Editing a nanobody against ThiS

The target was the thiamine biosynthesis protein ThiS from Chlorobiales.

Target sequence: MTNQITLNGKVLPIERELTVVEFLRQQNISPDEKGIAIAINEAVINRRAWERVRIKANDRVEIVHATQGG

Starting nanobody, numbered sequentially along the chain: EVQLAESGGGLVEPGGSLRLSCAASGRILGINAMGWGRQAPGKQRELVATIFSSGALYYVDSVKGRFTISRDNAKNTVYLQMNSLKPEDTAVYYCNALVQLSEGNTRFSWGQGTQVTVSS

Predicted starting complex, target first:
């Protein structure tokens, strides 16, 4: 399948390119939540760029957030 | 299960420095990210710095230019060099890691915390 990404090592389908903001909402993570760090393909994406940077097929996405519980 | 062992906290005067260390141990296939969060009294826990497996670095704006994260991959250890410390840096600092336990099985874990107190 050509329309997929990895999120924290897990394969996920992606139906279209999404901004980081759109993707966070799809994952039920509020973009306004403090304590979120995001890397796409070896680059950390600054919060100021989340509305314009897009996640697309074959991207490796890693998300860390402070409210994530065990 | 994964264990995170923190060290290096303490009491320091404003303008001083501390170096935190955290080692990850247990049944680990790989480490996608390691880093530090902190929680001050009456506040929510925040991410302070993260180093991703790629080498990409995240810092919260309030510590940029003062804190440096680094890692030793051979030891699964992350370090936080904290310089020019301010009273507002006072918090319990928690190591964190995004750890791959097996294929498709990734967990985010926190350590027990180490107190950093910056007091005049």
């Amino acid at each position: 399948m050509t329309n997929q990404i990895t999120l924290n090592g897990k394969v996920l389908p992606i139906e279209r390119e999404l901004t980081v903001v759109e993707f966070l909402r799809q994952q039920n993570i509020s973009p306004d939540e403090k304590g979120i760090a995001i890397a796409i393909n070896e680059a950390v994406i600054n919060r100021r760029a989340w509305e314009r940077v897009r996640i697309k097929a074959n991207d490796r996405v890693e998300i860390v957030h402070a409210t994530q519980g065990g | 299960e994964v264990q995170l062992a923190e060290s290096g906290g303490g009491l320091v005067e404003p303008g001083g420095s501390l170096r935190l260390s955290c080692a990850a141990s247990g049944r680990i296939l790989g480490i996608n990210a390691m880093g530090w969060g902190r929680q001050a009294p009456g506040k929510q826990r925040e991410l302070v710095a993260t180093i991703f497996s790629s080498g990409a670095l995240y810092y919260v704006d309030s510590v940029k230019g003062r804190f440096t994260i680094s890692r030793d991959n051979a030891k699964n250890t992350v370090y936080l060099q904290m310089n020019s410390l301010k009273p507002e840096d006072t918090a319990v600092y928690y190591c964190n890691a995004l750890v791959q336990l097996s294929e498709g099985n990734t967990r985010f874990s926190w350590g027990q915390g180490t107190q950093v107190t910056v007091s005049s």

All structures and binding effects described here were inferred by computation, not observed in experiments.

The first variant combined S53->D and Y58->F in the binder's CDR2. In the starting design, the initial reference, S53 grazed target R60 and E62, while Y58 rested on target A37 and V44. The prediction was that applying both edits would lower binding. The variant could not be placed reliably on the target. An aspartate near E62 might have been repelled, but this pair could not separate the two edits.

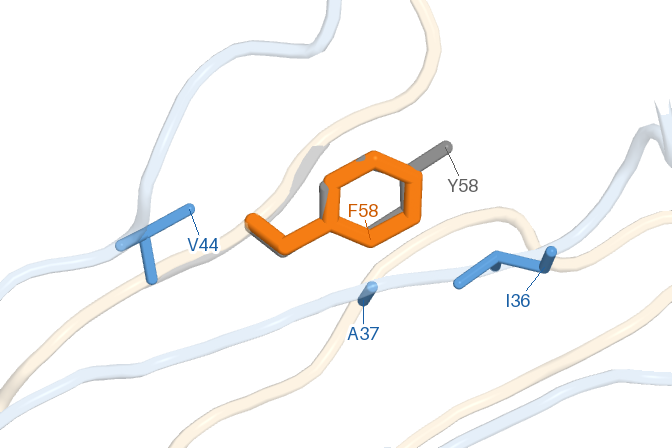
Y58->F near target I36, A37 and V44, with the variant laid onto the earlier pose (old side chain gray, new one orange, target residues blue). Only one of the repeated predictions is pictured each time, with dashes for its possible hydrogen bonds; the description keeps to bonds found in a majority of the models.

Next came F52->L with G104->L. F52, in CDR2, lay across target A37, A39, V44, E62 and V64, whereas G104 in CDR3 only brushed target G9. According to the prediction, this variant bound far worse than the reference. No dependable pose emerged. Leucine may have been too small to cover the surface under the ring, although the added bulk at 104 could also have mattered.

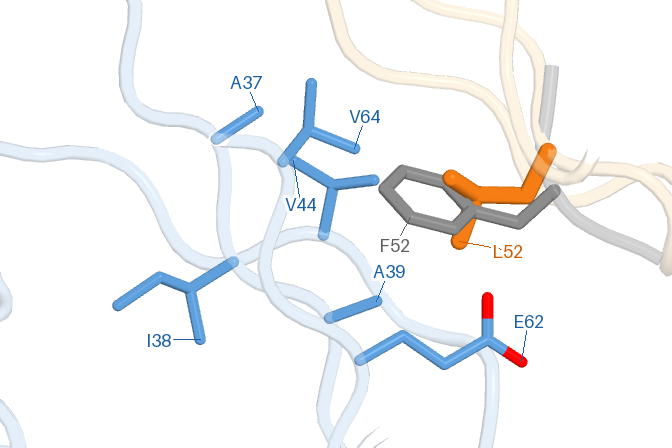
F52->L with target A37, I38, A39, V44, E62 and V64.

T50->V changed a CDR2 residue that just reached target V64. In the model, it left the binder about as good at binding as before. The valine settled against V64, as one would expect on replacing a hydroxyl with a methyl, but the closer contact brought no clear benefit and T50 stayed.

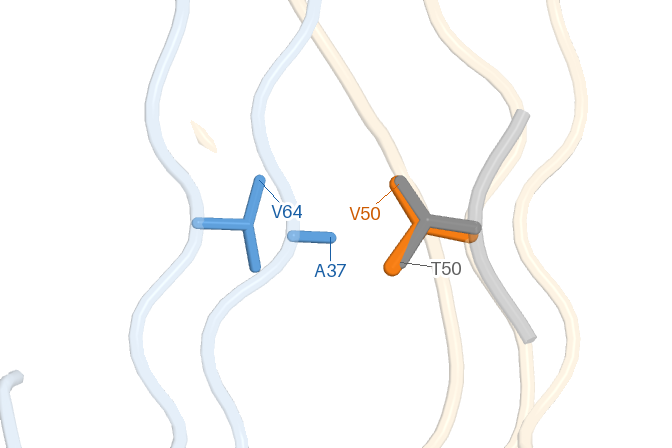
T50->V beside target A37 and V64.

A33->S added a hydroxyl to a CDR1 residue that also skimmed target V64. This variant showed improved predicted binding and became the reference. S33 itself made no more contact than the alanine had, but binder S53 gained a backbone hydrogen bond to target E62. The benefit was probably indirect, perhaps through a small shift in how CDR2 sat.

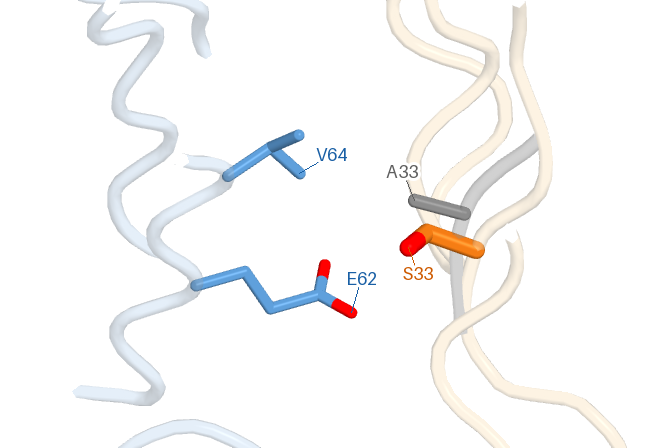
A33->S near target E62 and V64.

S53->L and A56->G were then made together in CDR2. S53 had both backbone and side-chain hydrogen bonds to target E62, and A56 lightly touched target E42 and V44. The pair appeared detrimental to computed binding. L53 kept the backbone bond but could not make the side-chain one, and G56 remained in light contact. A greasy side chain beside a carboxylate, or a loop loosened by glycine, could have accounted for the drop.

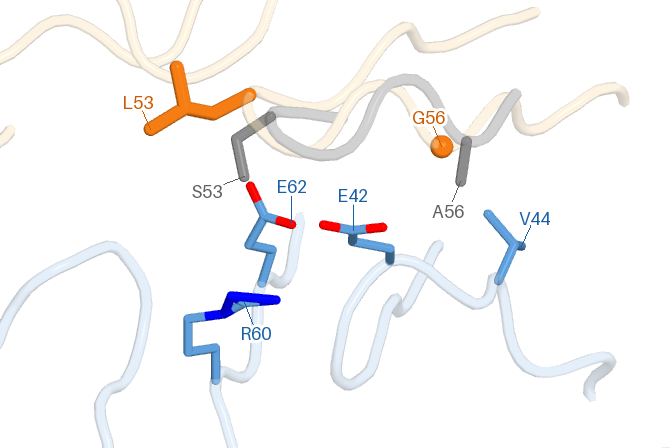
S53->L and A56->G with target E42, V44, R60 and E62.

F52->Y put a hydroxyl on the ring that covered target A37, I38, A39, V44, E62 and V64. With this edit alone, binding was predicted to fall sharply, and the model no longer settled on a convincing complex. The likely reading was that this largely nonpolar patch offered neither room for the hydroxyl nor a suitable partner.

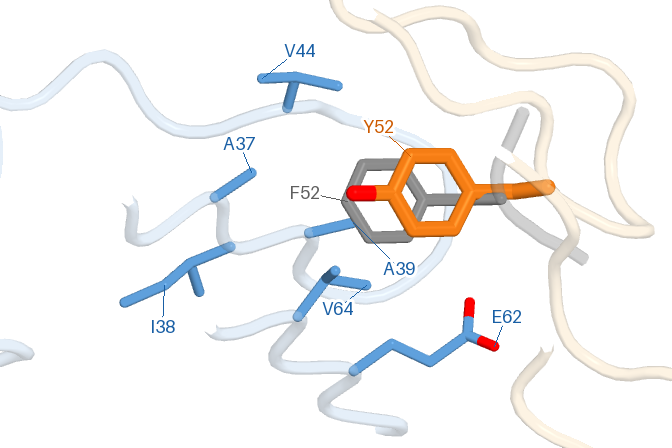
F52->Y, laid onto the earlier pose, with target A37, I38, A39, V44, E62 and V64.

The following variant paired L29->F with S53->R. L29 in CDR1 had no lasting contact with the target, and S53 was hydrogen-bonded to target E62. By the prediction, it bound far better than the reference, so both edits were carried forward. F29 still made no steady contact, R53 kept only the backbone bond to E62, and binder L47 came off target V64. These contacts did not explain the gain. Arginine might have complemented the charge of E62, though no salt bridge appeared and target R60 was also nearby, or F29 might have steadied CDR1. Either way, the serine's side-chain bond was evidently dispensable.

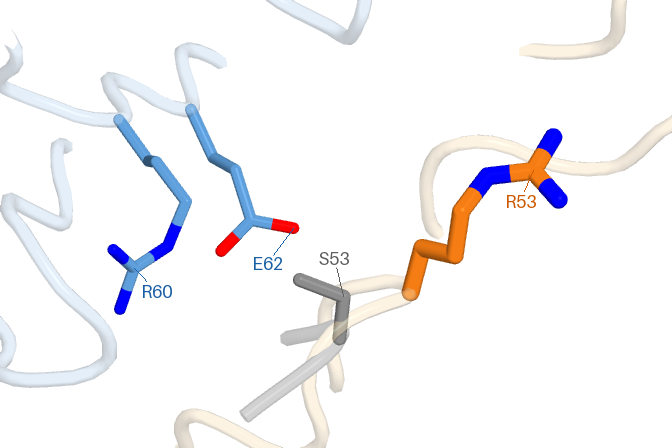
S53->R beside target R60 and E62.

F108->S and S109->L altered adjacent CDR3 residues. F108 leaned on target V64 and A66, while S109 had no regular partner on the target. In the model, the edits left the binder much poorer at binding. S108 merely grazed target H65, and L109 found no contact. Binder L47 shifted from target I36 and A66 onto V64, and binder R53 lost its bond to E62. Removing the ring probably uncovered a hydrophobic patch and unsettled the neighboring contacts, though L109 may have contributed.

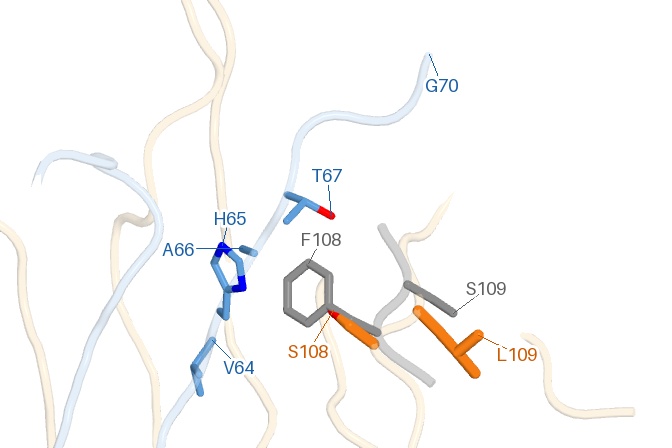
F108->S and S109->L with target V64, H65, A66, T67 and G70.

F52->Y was tried again, now with F108->L. In this reference F52 covered target A37, A39, E62, I63 and V64, and F108 met V64 and A66. The variant showed greatly reduced predicted binding and had no trustworthy pose. Tyrosine at 52 had done as much by itself, so little could be learned about L108.

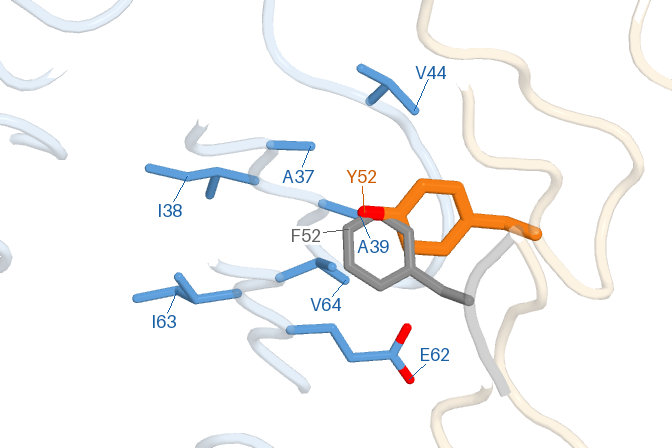
F52->Y among target A37, I38, A39, V44, E62, I63 and V64.

F52->A and S54->R came next. Beside the F52 ring on the target's strands, binder S54 lay against target E42 and made backbone and side-chain hydrogen bonds to target E62. The combination appeared severely detrimental to modelled binding. The nanobody took up a different pose, with A52 hardly reaching target E42 and R54 close to the like charge of target R60. Losing the ring and the serine's bonds together plausibly left CDR2 without its anchor.

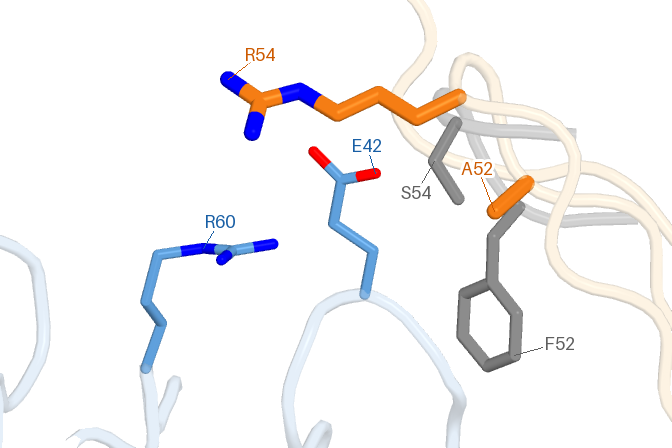
F52->A and S54->R near target E42 and R60, with the old binder laid onto the new pose.

Q100->E and R107->H changed two CDR3 residues, neither in steady contact with the target. With both applied, binding was predicted to rise, and this variant became the reference. The new residues made no steady contact either, so the interface offered no explanation. The loop's more negative charge or an altered conformation may have helped, but neither edit could be credited separately.

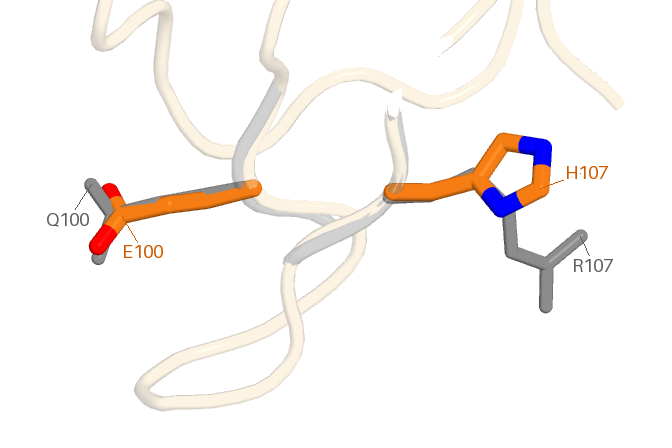
R107->H and Q100->E, with no target residue close enough to be drawn.

A56->L enlarged a CDR2 residue that now sat against target E42. According to the prediction, the variant bound far more weakly than the reference. The leucine reached target E42, A43 and V44, binder N32 gained a hydrogen bond to the backbone of target N8, and binder L47 picked up target A37. However, binder F52 lost target I63, R53 lost its bond to E62, and S54 came away from E42. The extra bulk seemed to have levered CDR2 out of position, at a cost the new contacts did not repay.

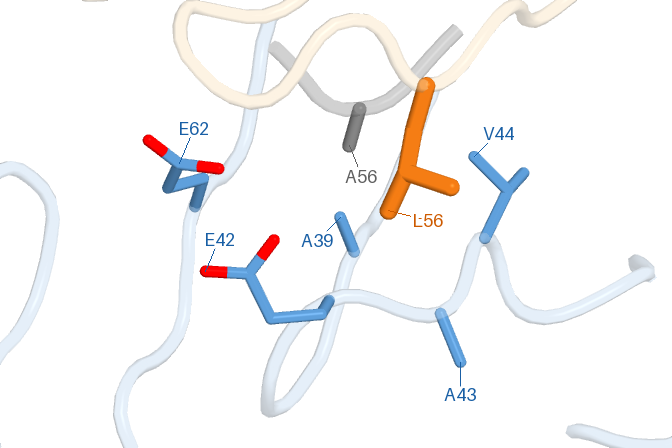
A56->L with target A39, E42, A43, V44 and E62.

Y58->F was then made alone, removing the hydroxyl from the ring that rested on target A37 and V44. In the model, the binder was essentially no better or worse at binding, and Y58 was retained. Phenylalanine made the same contacts, suggesting that the ring did the work. This also pointed to S53->D as the likelier cause of the first variant's decline, although the background had since changed.

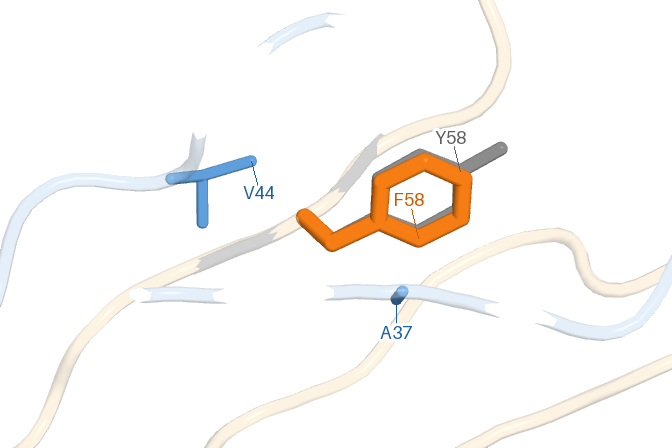
Y58->F against target A37 and V44.

L57->T was combined with L98->I. L57 in CDR2 skimmed target V44, and L98 in CDR3 skimmed target N8 and I63. The variant showed much weaker computed binding. Both replacements remained in light contact, with I98 also brushing target V64. Binder L47 gained V64 and binder W110 bonded to the backbone of target Q68, but binder F52 lost I63, S54 lost its backbone bond to E62, and F108 left A66. Threonine and isoleucine both branch close to the backbone, and either might have distorted the loops that present those residues.

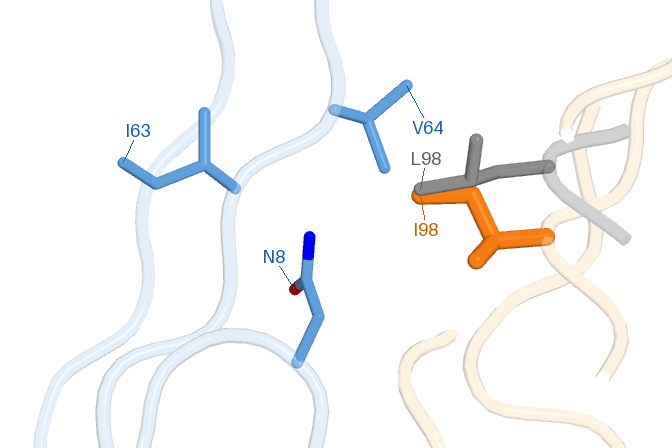
L98->I near target N8, I63 and V64.

F52->L and Y58->L replaced both CDR2 rings, the first lying over target A37, A39, E62, I63 and V64 and the second over A37 and V44. The edits appeared highly detrimental to predicted binding, and no reliable complex was obtained. Together with the earlier leucine at 52, this suggested that hydrophobicity alone was insufficient and that the broad, flat shape of a ring mattered.

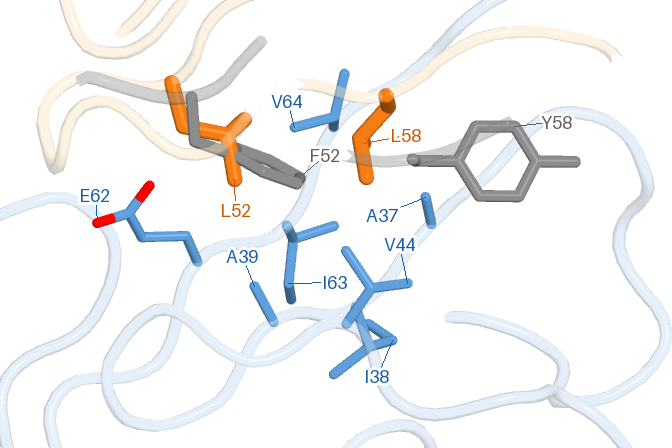
F52->L and Y58->L with target A37, I38, A39, V44, E62, I63 and V64.

N32->E was paired with F108->L. N32 in CDR1 lightly touched target N8 and E62, and F108 spanned target V64 and A66. With these edits, binding was expected to go down. E32 pressed against N8 and E62, bringing two negative charges together, while L108 held A66 but lost V64. Binder T50 moved onto V64 and binder L47 left A66. Charge repulsion and the thinner hydrophobic cover were both plausible causes.

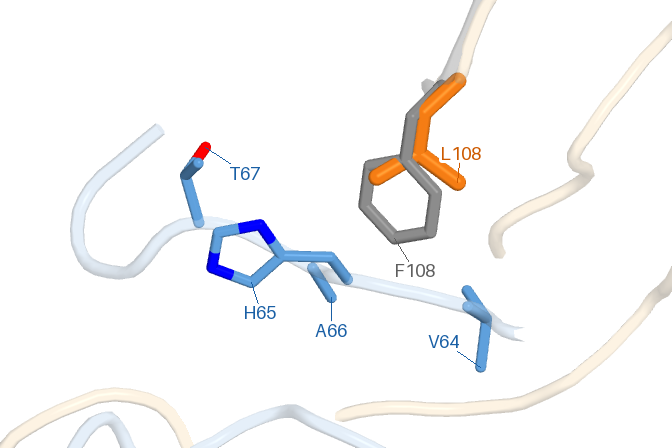
F108->L beside target V64, H65, A66 and T67.

F52->W and Y58->M revisited the CDR2 rings, with F52 reaching from target A37 and A39 across to E62, I63 and V64, and Y58 on A37 and V44. The prediction put this variant's binding far below that of the reference. W52 covered A37, A39 and V44 and hydrogen-bonded to E62, but gave up I63 and V64, and M58 kept only A37. Binder L47 gained target A37 and V64, and binder L98 gained N8, yet R53 and S54 lost all their bonds to E62. The larger ring may have displaced the loop, though the methionine's share was unknown.

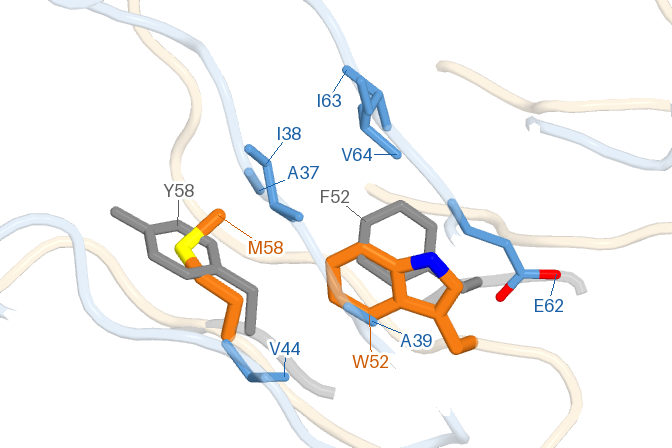
F52->W and Y58->M with target A37, I38, A39, V44, E62, I63 and V64.

N32->V was made with S54->Q. N32 grazed target N8 and E62, while S54 touched target E42 and hydrogen-bonded to E62. In the model, the binder became much worse at binding. V32 lay against N8 and E62, and Q54 met target N41 and E42 but made no bond to E62. Binder R53 also lost its bond to E62, A56 left E42, and F52 traded I63 for V44, while L47 gained V64 and H65. Glutamine was probably too long to bond as serine had, although valine beside the carboxylate could have hurt too.

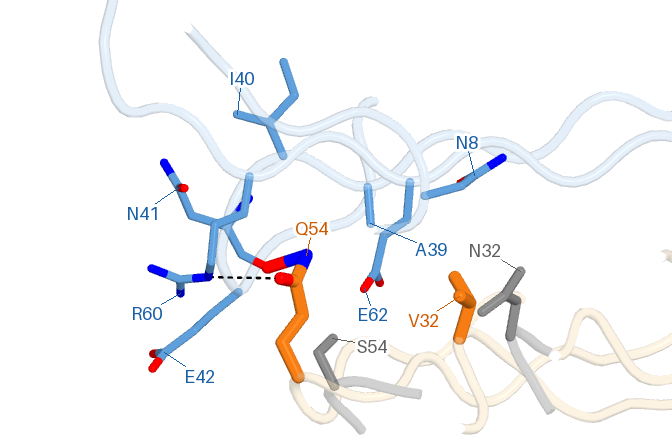
S54->Q and N32->V with target N8, A39, I40, N41, E42, R60 and E62.

The best design overall was therefore the reference carrying L29->F, A33->S, S53->R, Q100->E and R107->H. It had a confidently modelled interface and was predicted to bind far better than the starting nanobody.

Final sequence: EVQLAESGGGLVEPGGSLRLSCAASGRIFGINSMGWGRQAPGKQRELVATIFRSGALYYVDSVKGRFTISRDNAKNTVYLQMNSLKPEDTAVYYCNALVELSEGNTHFSWGQGTQVTVSS

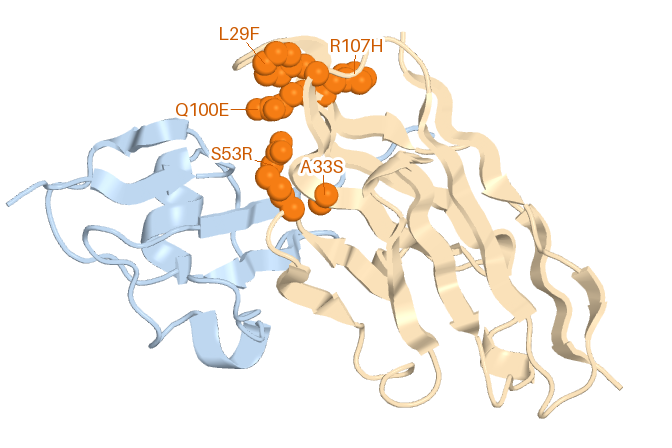
The whole final complex, with the target pale blue, the binder pale orange and the side chains that differ from the start as orange spheres.

On this target, the predictions favored a binder that covered the nonpolar strand surface around A37, A39 and V64 and hydrogen-bonded to E62. Binder position 52 was central and needed phenylalanine, since tyrosine alone was very damaging and every variant with leucine, alanine or tryptophan there also fared far worse. Position 58 accepted either tyrosine or phenylalanine over target A37 and V44, and position 108 did best as phenylalanine over V64 and A66. The binder's framework completed the interface, with L47 on target G35, I36 and A66, W110 on A66 and bonded to the backbone of T67, and D61 in a salt bridge with target R48, although these were never edited.

Around target E42 and E62, the predictions favored serine at binder position 54, a side chain no bulkier than alanine at 56, and an intact backbone bond from position 53. They also favored S33, the pair F29 and R53, and the pair E100 and H107, mostly for reasons the contacts did not reveal. They argued against crowding CDR2 and, less firmly because the edits were paired, against acidic side chains near target E62 and against replacing binder L57 and L98. New contacts were not predicted to pay when they came at the expense of the F52 fit or the bonds to E62.